A minibinder against an alphaproteobacterial NUDIX hydrolase

The surface covered by the binder, on a NUDIX hydrolase from Alphaproteobacteria, comprised an arginine-rich strand, a neighbouring helix rich in glutamate, and nearby loops. Nothing was measured: all structures and outcomes were computed, and every effect on binding was predicted by a model.

Target sequence: MQQVLHKIWSHTIQPMLSRPRRLQVAALCYRQTQDGQTQHSQTPHSQKQDGQSQDGQSQDRPAGEREVLLITSRDTGRWVLPKGWPMAGKTSAESAAQEAWEEAGVRRGRFEDMPLGRYQYDKRLDNGTLEPLETLVYGLEVIEILDEFPEMHQRTRRWMPAKEAAGLVDEPQLRDLLSRF

Starting binder, 69 residues: MSEEERRRLRRLIVFTARKSPDDPGRPVTFAFGGAYPDLEEVKAFIRAEAARQGLTRPIEIKELPPRDR

In silico complex, binder last:
């Protein structure tokens, strides 16, 4: 028992204590743009319902390319994933799905409980200190997205190829995640 | 929108299904958000979606608690 605890302390706990971070969860909402095997939206809104200016341009992309959904931050207007704090009574993945509905209008989606990755961000507080955050990112395949959703008046949404999204977000690890998606 | 409408719009239901009860692979989880006329209609729709994708009946369906504020 003591040898196991020492190993845990030496290899796991001690490094973690040097930079504690508060946890958030995010949804990487995505859809396929080629050979629509999954009918992502059951609503008959064939245009504009995905928050892009023109969906027809997506058909010129390579086969198998995925689009991802970014939203604007309420505070800064920057492009971010739908995200928030873990919620009582929900897993981290379920919390991410909740945020995708509330912030981005994803009515129905398919997900797994293992994150795709994570990224770190130091939030500057009003008193000048930094609040270290870590965000777990869960993939959410969009089956249906609605124009009417809880934060529809507070957010702009935009579908774009994952590599383009990588160029629009600020966090380096999130850029890496999106560039490989 | 009213406080009650906002509360209804914040609901989330999740369900988990497998290709068969004995499938050792990972289950698939679906989320369904927003207002609905009643829970049994949502469950019927979930069962139909699982069947369309070749999944067994849902192993677990739960309505998640409302978010705290």
């Amino acid at each position: 028992m003591q040898q196991v605890l020492h190993k845990i302390w030496s290899h796991t706990i001690q490094p973690m204590l040097s930079r504690p971070r508060r946890l958030q969860v995010a949804a990487l909402c995505y859809r396929q743009t080629q050979d629509g095997q999954t009918q992502h939206s059951q609503t008959p809104h064939s245009q504009k319902q995905d928050g892009q200016s023109q969906d027809g341009q997506s058909q010129d992309r390579p086969a198998g390319e995925r689009e991802v959904l970014l939203i604007t931050s309420r505070d800064t207007g920057r492009w971010v994933l739908p995200k928030g704090w873990p919620m009582a009574g929900k897993t981290s993945a379920e919390s991410a799905a909740q945020e995708a509905w509330e912030e981005a209008g994803v009515r129905r989606g398919r997900f797994e409980d293992m994150p795709l990755g994570r990224y770190q961000y130091d939030k500057r507080l009003d008193n000048g200190t930094l609040e270290p955050l870590e965000t777990l990112v869960y993939g959410l395949e969009v089956i249906e997205i609605l124009d009417e959703f809880p934060e529809m008046h507070q957010r702009t949404r935009r579908w774009m190829p994952a590599k383009e999204a990588a160029g629009l977000v600020d966090e380096p690890q999130l850029r890496d995640l999106l560039s490989r998606f | 929108m009213s406080e009650e409408e906002r509360r209804r719009l914040r609901r989330l239901i999740v369900f988990t299904a497998r290709k068969s009860p004995d499938d050792p692979g990972r289950p698939v989880t679906f989320a369904f958000g927003g207002a609905y006329p009643d829970l049994e209609e949502v469950k019927a729709f979930i069962r139909a979606e699982a069947a369309r994708q070749g999944l067994t009946r849902p192993i677990e369906i739960k309505e998640l608690p409302p978010r705290d504020r």

The binder's second strand paired with the target's through backbone hydrogen bonds, from Thr29, Ala31 and Gly33 to target Phe111, Gly109 and Arg107, respectively. Binder Leu12 lay against the target helix, and the binder's tail reached its glutamates. Each step mutated the best binder so far, called the parent sequence, and was compared with it.

The first step put glutamate in place of Leu12 and valine in place of Leu64, and was strongly disfavored by the calculation. Leu12 had rested on target Ala97 and Gln98, and Leu64 on target Lys90 and Glu94. The variant could not be placed reliably, so its contacts were unknown. A carboxylate may have been costly beside an acidic helix, though the shorter valine could also have mattered. The parent sequence was kept.

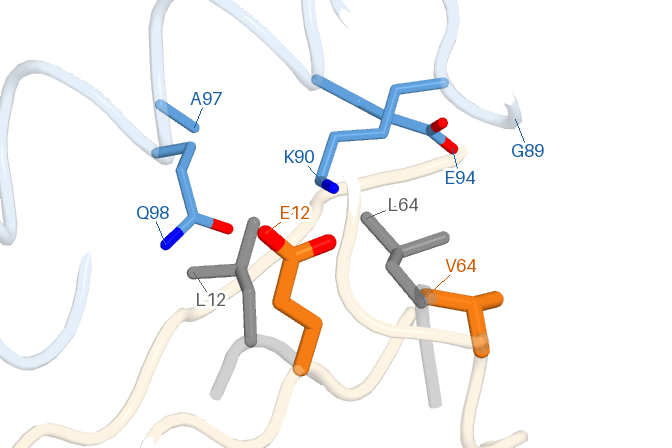
Glu12 and Val64 overlaid on the parent pose near target Lys90, Glu94, Ala97 and Gln98, with old side chains gray, new ones orange and target residues blue. The close-ups each come from a single predicted structure, whose polar contacts are dashed; the text follows the consensus of the predictions, so the two can differ.

With phenylalanine in place of Ala31 and arginine in place of Phe32, the modelled interface improved. Ala31 had packed only against target Phe111. The new ring kept that contact and the backbone bond, and reached target Ala97, Val106, Arg108, Gly109 and Leu140, apparently filling a largely nonpolar space between strand and helix. Arg32 lay along target Arg107 and Arg108 as Phe32 had, despite the like charge. Elsewhere, binder Leu9 gained packing on target Trp101 and Pro150, while binder Val14 and Ala35 lost contacts. The ring was the likelier contributor, but neither mutation was tried alone. This variant became the parent sequence.

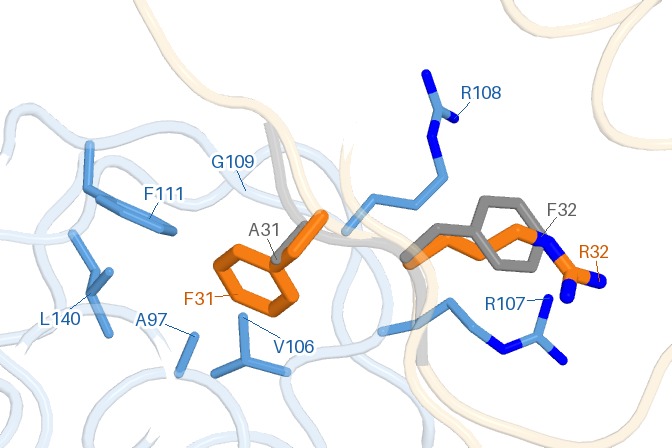
Phe31 and Arg32 with target Ala97, Val106 to Gly109, Phe111 and Leu140.

Methionine in place of Arg10, with glutamate in place of Gly33, was computed to be highly unfavorable. Arg10 had packed on target Glu102 and Pro150, its backbone bonded to target Gln98, while Gly33 had paired with target Arg107. No dependable pose emerged. Losing a positive charge near the acidic helix, or crowding the end of the paired strand, might have been responsible. Both mutations were dropped.

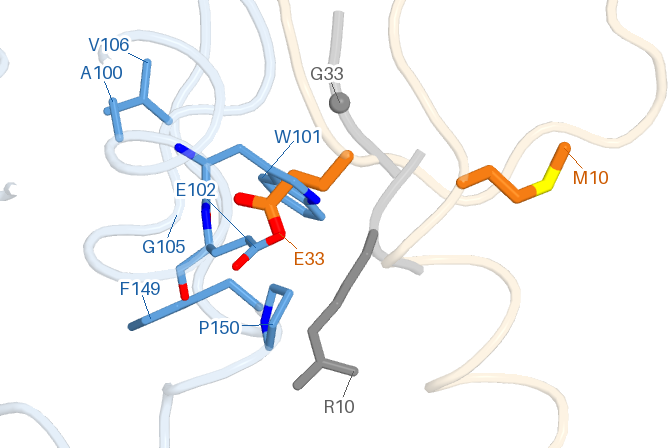
Met10 and Glu33 overlaid on the parent pose near target Trp101, Glu102, Val106 and Pro150.

Next came serine in place of Arg11, glutamine in place of Pro27 and phenylalanine in place of Leu64, and the modelled interface deteriorated sharply. Arg11 and Pro27 had only grazed target Trp101 and Glu112, respectively, whereas Leu64 had packed on target Lys90 and Glu94. The binding geometry became uncertain. A rigid ring may have fitted poorly at position 64, though the three mutations could not be separated. The parent sequence stood.

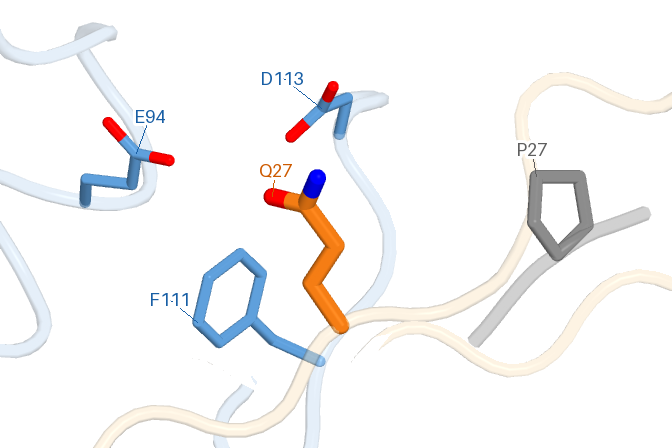
Gln27 overlaid on the parent pose, with target Glu94, Phe111 and Asp113.

Tyrosine in place of Phe30 and leucine in place of Phe31 were together heavily disfavored by the calculation. Tyr30 stayed on target Arg110 but lost target Ile143, and Leu31 no longer reached target Val106. The pose shifted, and binder Leu9 lost its packing on target Trp101. Even these conservative mutations seemed to disturb a close fit, and they were discarded.

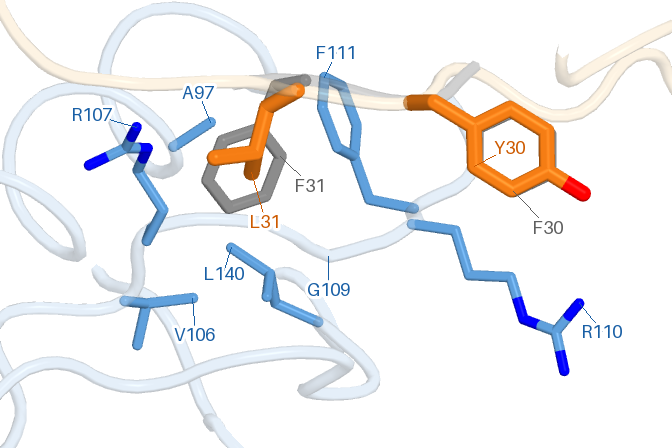
Tyr30 and Leu31 with target Ala97, Val106, Arg110, Phe111 and Leu140.

Serine in place of Leu12, with methionine in place of Arg67, was computed to be unfavorable. Ser12 traded packing on target Ala97 and Gln98 for a hydrogen bond to Gln98. Met67 still touched target Met87 but, being uncharged, gave up the salt bridges to target Glu99 and Glu102. Binder Phe31 also moved its contacts from the target strand toward the helix. Any of these could have contributed, and the parent sequence was retained.

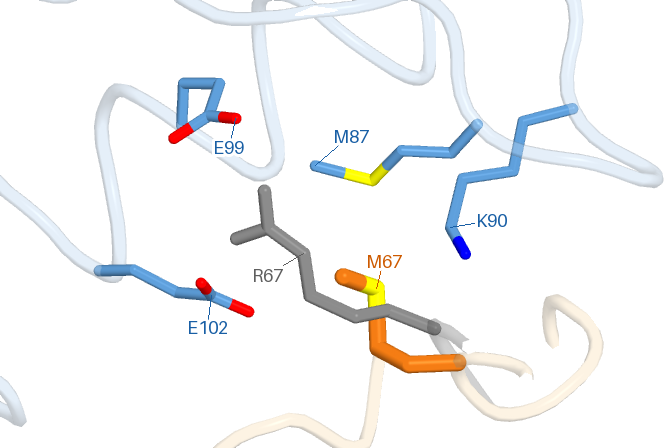
Met67 with target Met87, Lys90, Glu99 and Glu102.

The modelled interface deteriorated with glutamine in place of Arg11, glutamine in place of Phe31 and methionine in place of Leu64. Gln11 and Met64 made the same contacts as their predecessors. Gln31 hydrogen-bonded to the backbone of target Val106 but lost packing on that residue and on target Leu140. This suggested that a polar bond did not make up for the ring. None of the mutations was kept.

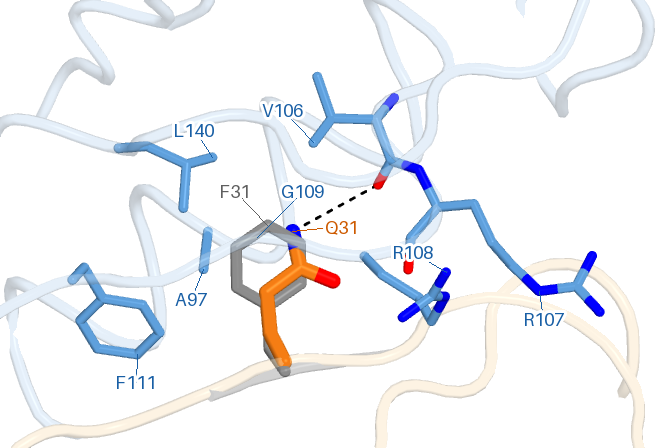
Gln31 with target Ala97, Val106, Gly109, Phe111 and Leu140.

Tryptophan in place of Phe30 and arginine in place of Gly34 were computed to be very unfavorable. Phe30 had lain against target Arg110 and Ile143, and Gly34 had just brushed target Trp101. Without a trustworthy pose, the cause remained open: the larger ring may not have fitted, or the loop may have needed glycine's flexibility. The parent sequence was unchanged.

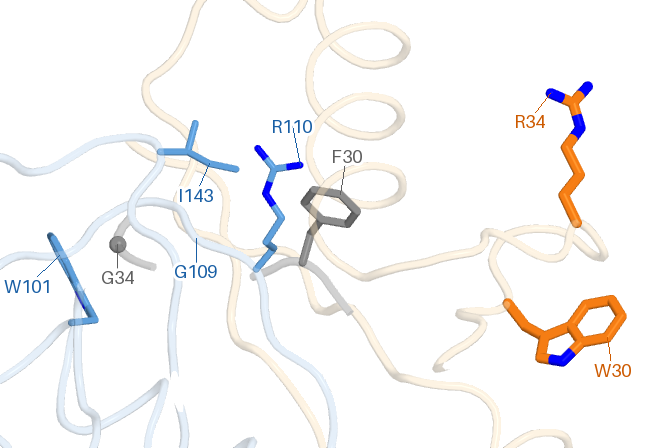
Trp30 and Arg34 overlaid on the parent pose near target Trp101, Gly109, Arg110 and Ile143.

The calculation strongly disfavored leucine in place of Phe31 combined with glutamine in place of Arg67. Leu31 again fell short of target Val106. Gln67 kept target Met87 and hydrogen-bonded to target Glu102, but lost its salt bridges. New ones, from binder Arg26 to target Glu112 and binder Arg69 to target Glu99, apparently did not compensate. The variant was set aside.

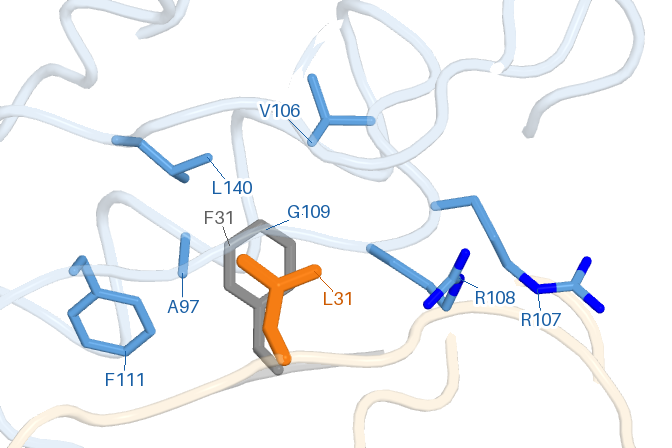
Leu31 with target Ala97, Val106, Gly109, Phe111 and Leu140.

With proline in place of Thr29, leucine in place of Phe31 and leucine in place of Arg32, the modelled interface deteriorated greatly. Pro29 retained the contacts with target Phe111, although proline generally suits strands poorly. Leu31 lost target Val106 and Arg108, and Leu32 lost target Arg107, so removing the like charge brought no evident rescue. Leu31 had now appeared in several large setbacks, though never alone. The parent sequence stayed.

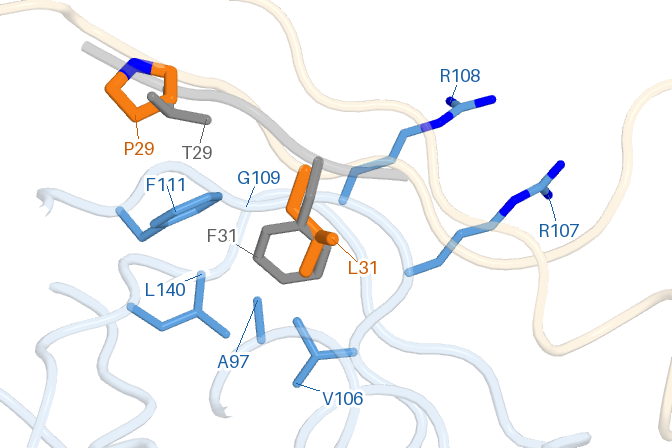
Pro29 and Leu31 with target Ala97, Val106, Gly109, Phe111 and Leu140.

Arginine in place of Lys19, with valine in place of Pro58, was favored by the calculation. Neither position touched the target consistently, before or after, so the contacts offered no explanation. Valine may have suited the binder's third strand better than proline. Both mutations were carried forward.

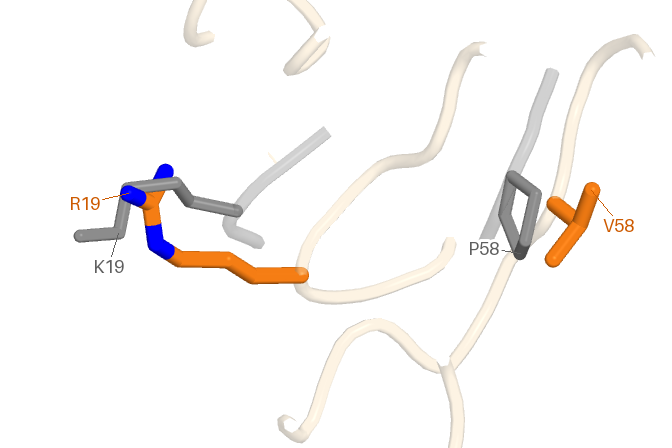
Arg19 and Val58, with no target residue close enough to show.

Leucine in place of Phe15, valine in place of Ala17 and alanine in place of Glu41 were computed to be favorable. These positions also lacked lasting target contacts, but packing appeared elsewhere: binder Arg26 on target Met114, binder Phe45 on target Arg108, and binder Glu49 on target Ile143. Adjustments within the fold may have seated the binder's second helix better. This became the new parent sequence.

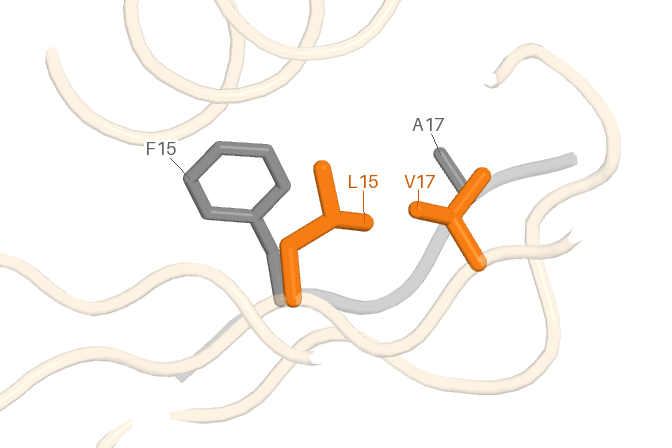
Leu15 and Val17, with no target residue within drawing range.

Lysine in place of Arg10, phenylalanine in place of Arg32 and aspartate in place of Val58 made the modelled interface deteriorate markedly. Lys10 and Phe32 largely preserved the old contacts, and Asp58 stayed clear of the target. However, binder Leu12 lost target Trp101, binder Phe45 lost target Arg108, and binder Arg19 approached the like-charged target Arg110. Aspartate, a poor strand former, may have unsettled the fold. The mutations were not adopted.

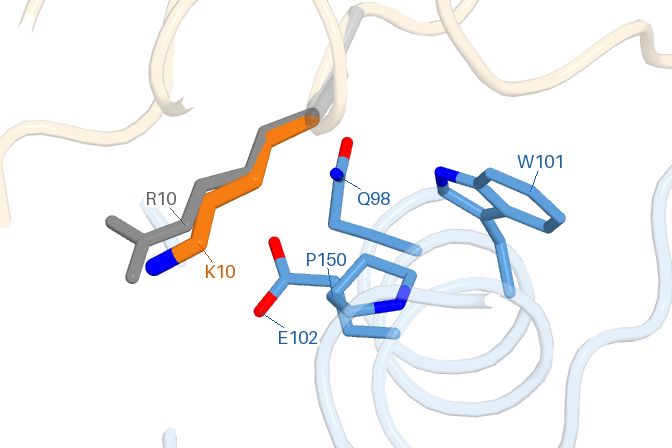
Lys10 with target Gln98, Trp101, Glu102 and Pro150.

Serine in place of Val14 and glutamate in place of Arg32 were strongly disfavored by the calculation. Val14 had made only marginal contact with target Glu94, and Arg32 had packed on target Arg107 and Arg108. Glutamate might have been expected to attract those arginines, yet the model found no convincing pose. Serine could have weakened the binder's first strand, so charge alone could not be blamed. The parent sequence was kept.

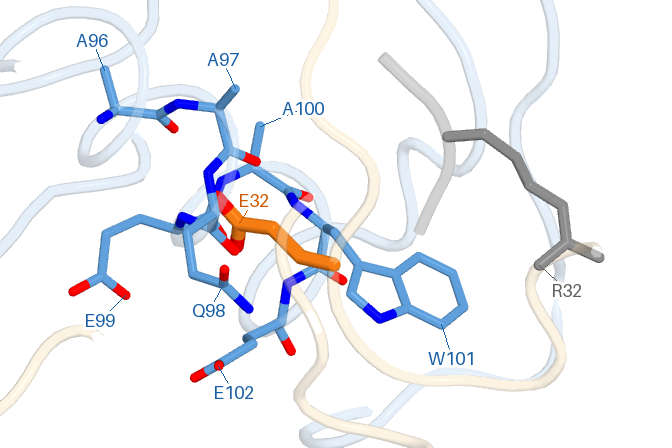
Glu32 overlaid on the parent pose, with target Ala96 to Glu102.

Alanine in place of Pro27 and phenylalanine in place of Leu55 were computed to be roughly neutral. Both positions remained peripheral, Ala27 skimming target Glu112 and Phe55 target Arg110, and binder Arg26 lost its packing on target Met114. Proline therefore seemed dispensable here, but the parent sequence was not replaced.

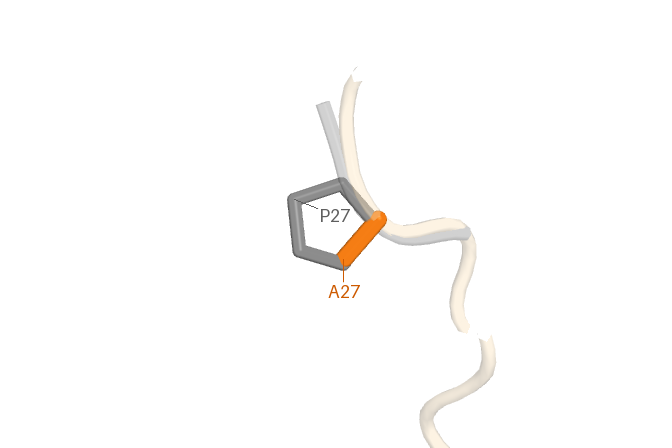
Ala27, with no target residue near enough to appear.

The best design overall carried Leu15, Val17, Arg19, Phe31, Arg32, Ala41 and Val58. It was strongly favored over the start by the calculation, and its interface was predicted with confidence.

Final binder: MSEEERRRLRRLIVLTVRRSPDDPGRPVTFFRGGAYPDLEAVKAFIRAEAARQGLTRVIEIKELPPRDR

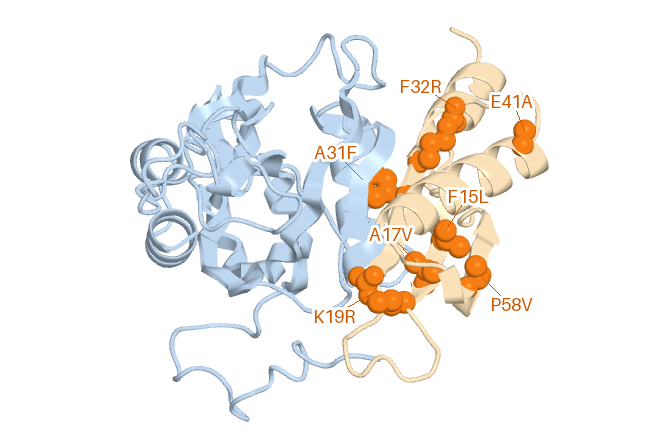
The final complex, with the target pale blue, the binder pale orange and side chains that differ from the start as orange spheres.

For this target, the predictions favored a binder strand paired with target Arg107, Gly109 and Phe111. On it, they favored phenylalanine at position 31, reaching target Val106 and Leu140, phenylalanine at position 30 against target Arg110 and Ile143, and a long side chain at position 32, where arginine was accommodated despite its charge. Around the target helix, they favored leucines at binder positions 12 and 64, and Arg67 bridging target Glu99 and Glu102. Valines at binder positions 17 and 58 accompanied gains without steady target contact.

The predictions argued against leucine or glutamine at binder position 31, larger rings at 30, polar residues at 12, neutral ones at 67, glutamate at 32, and bulky replacements for Gly33 or Gly34. Because mutations always came in groups, each preference remained an inference.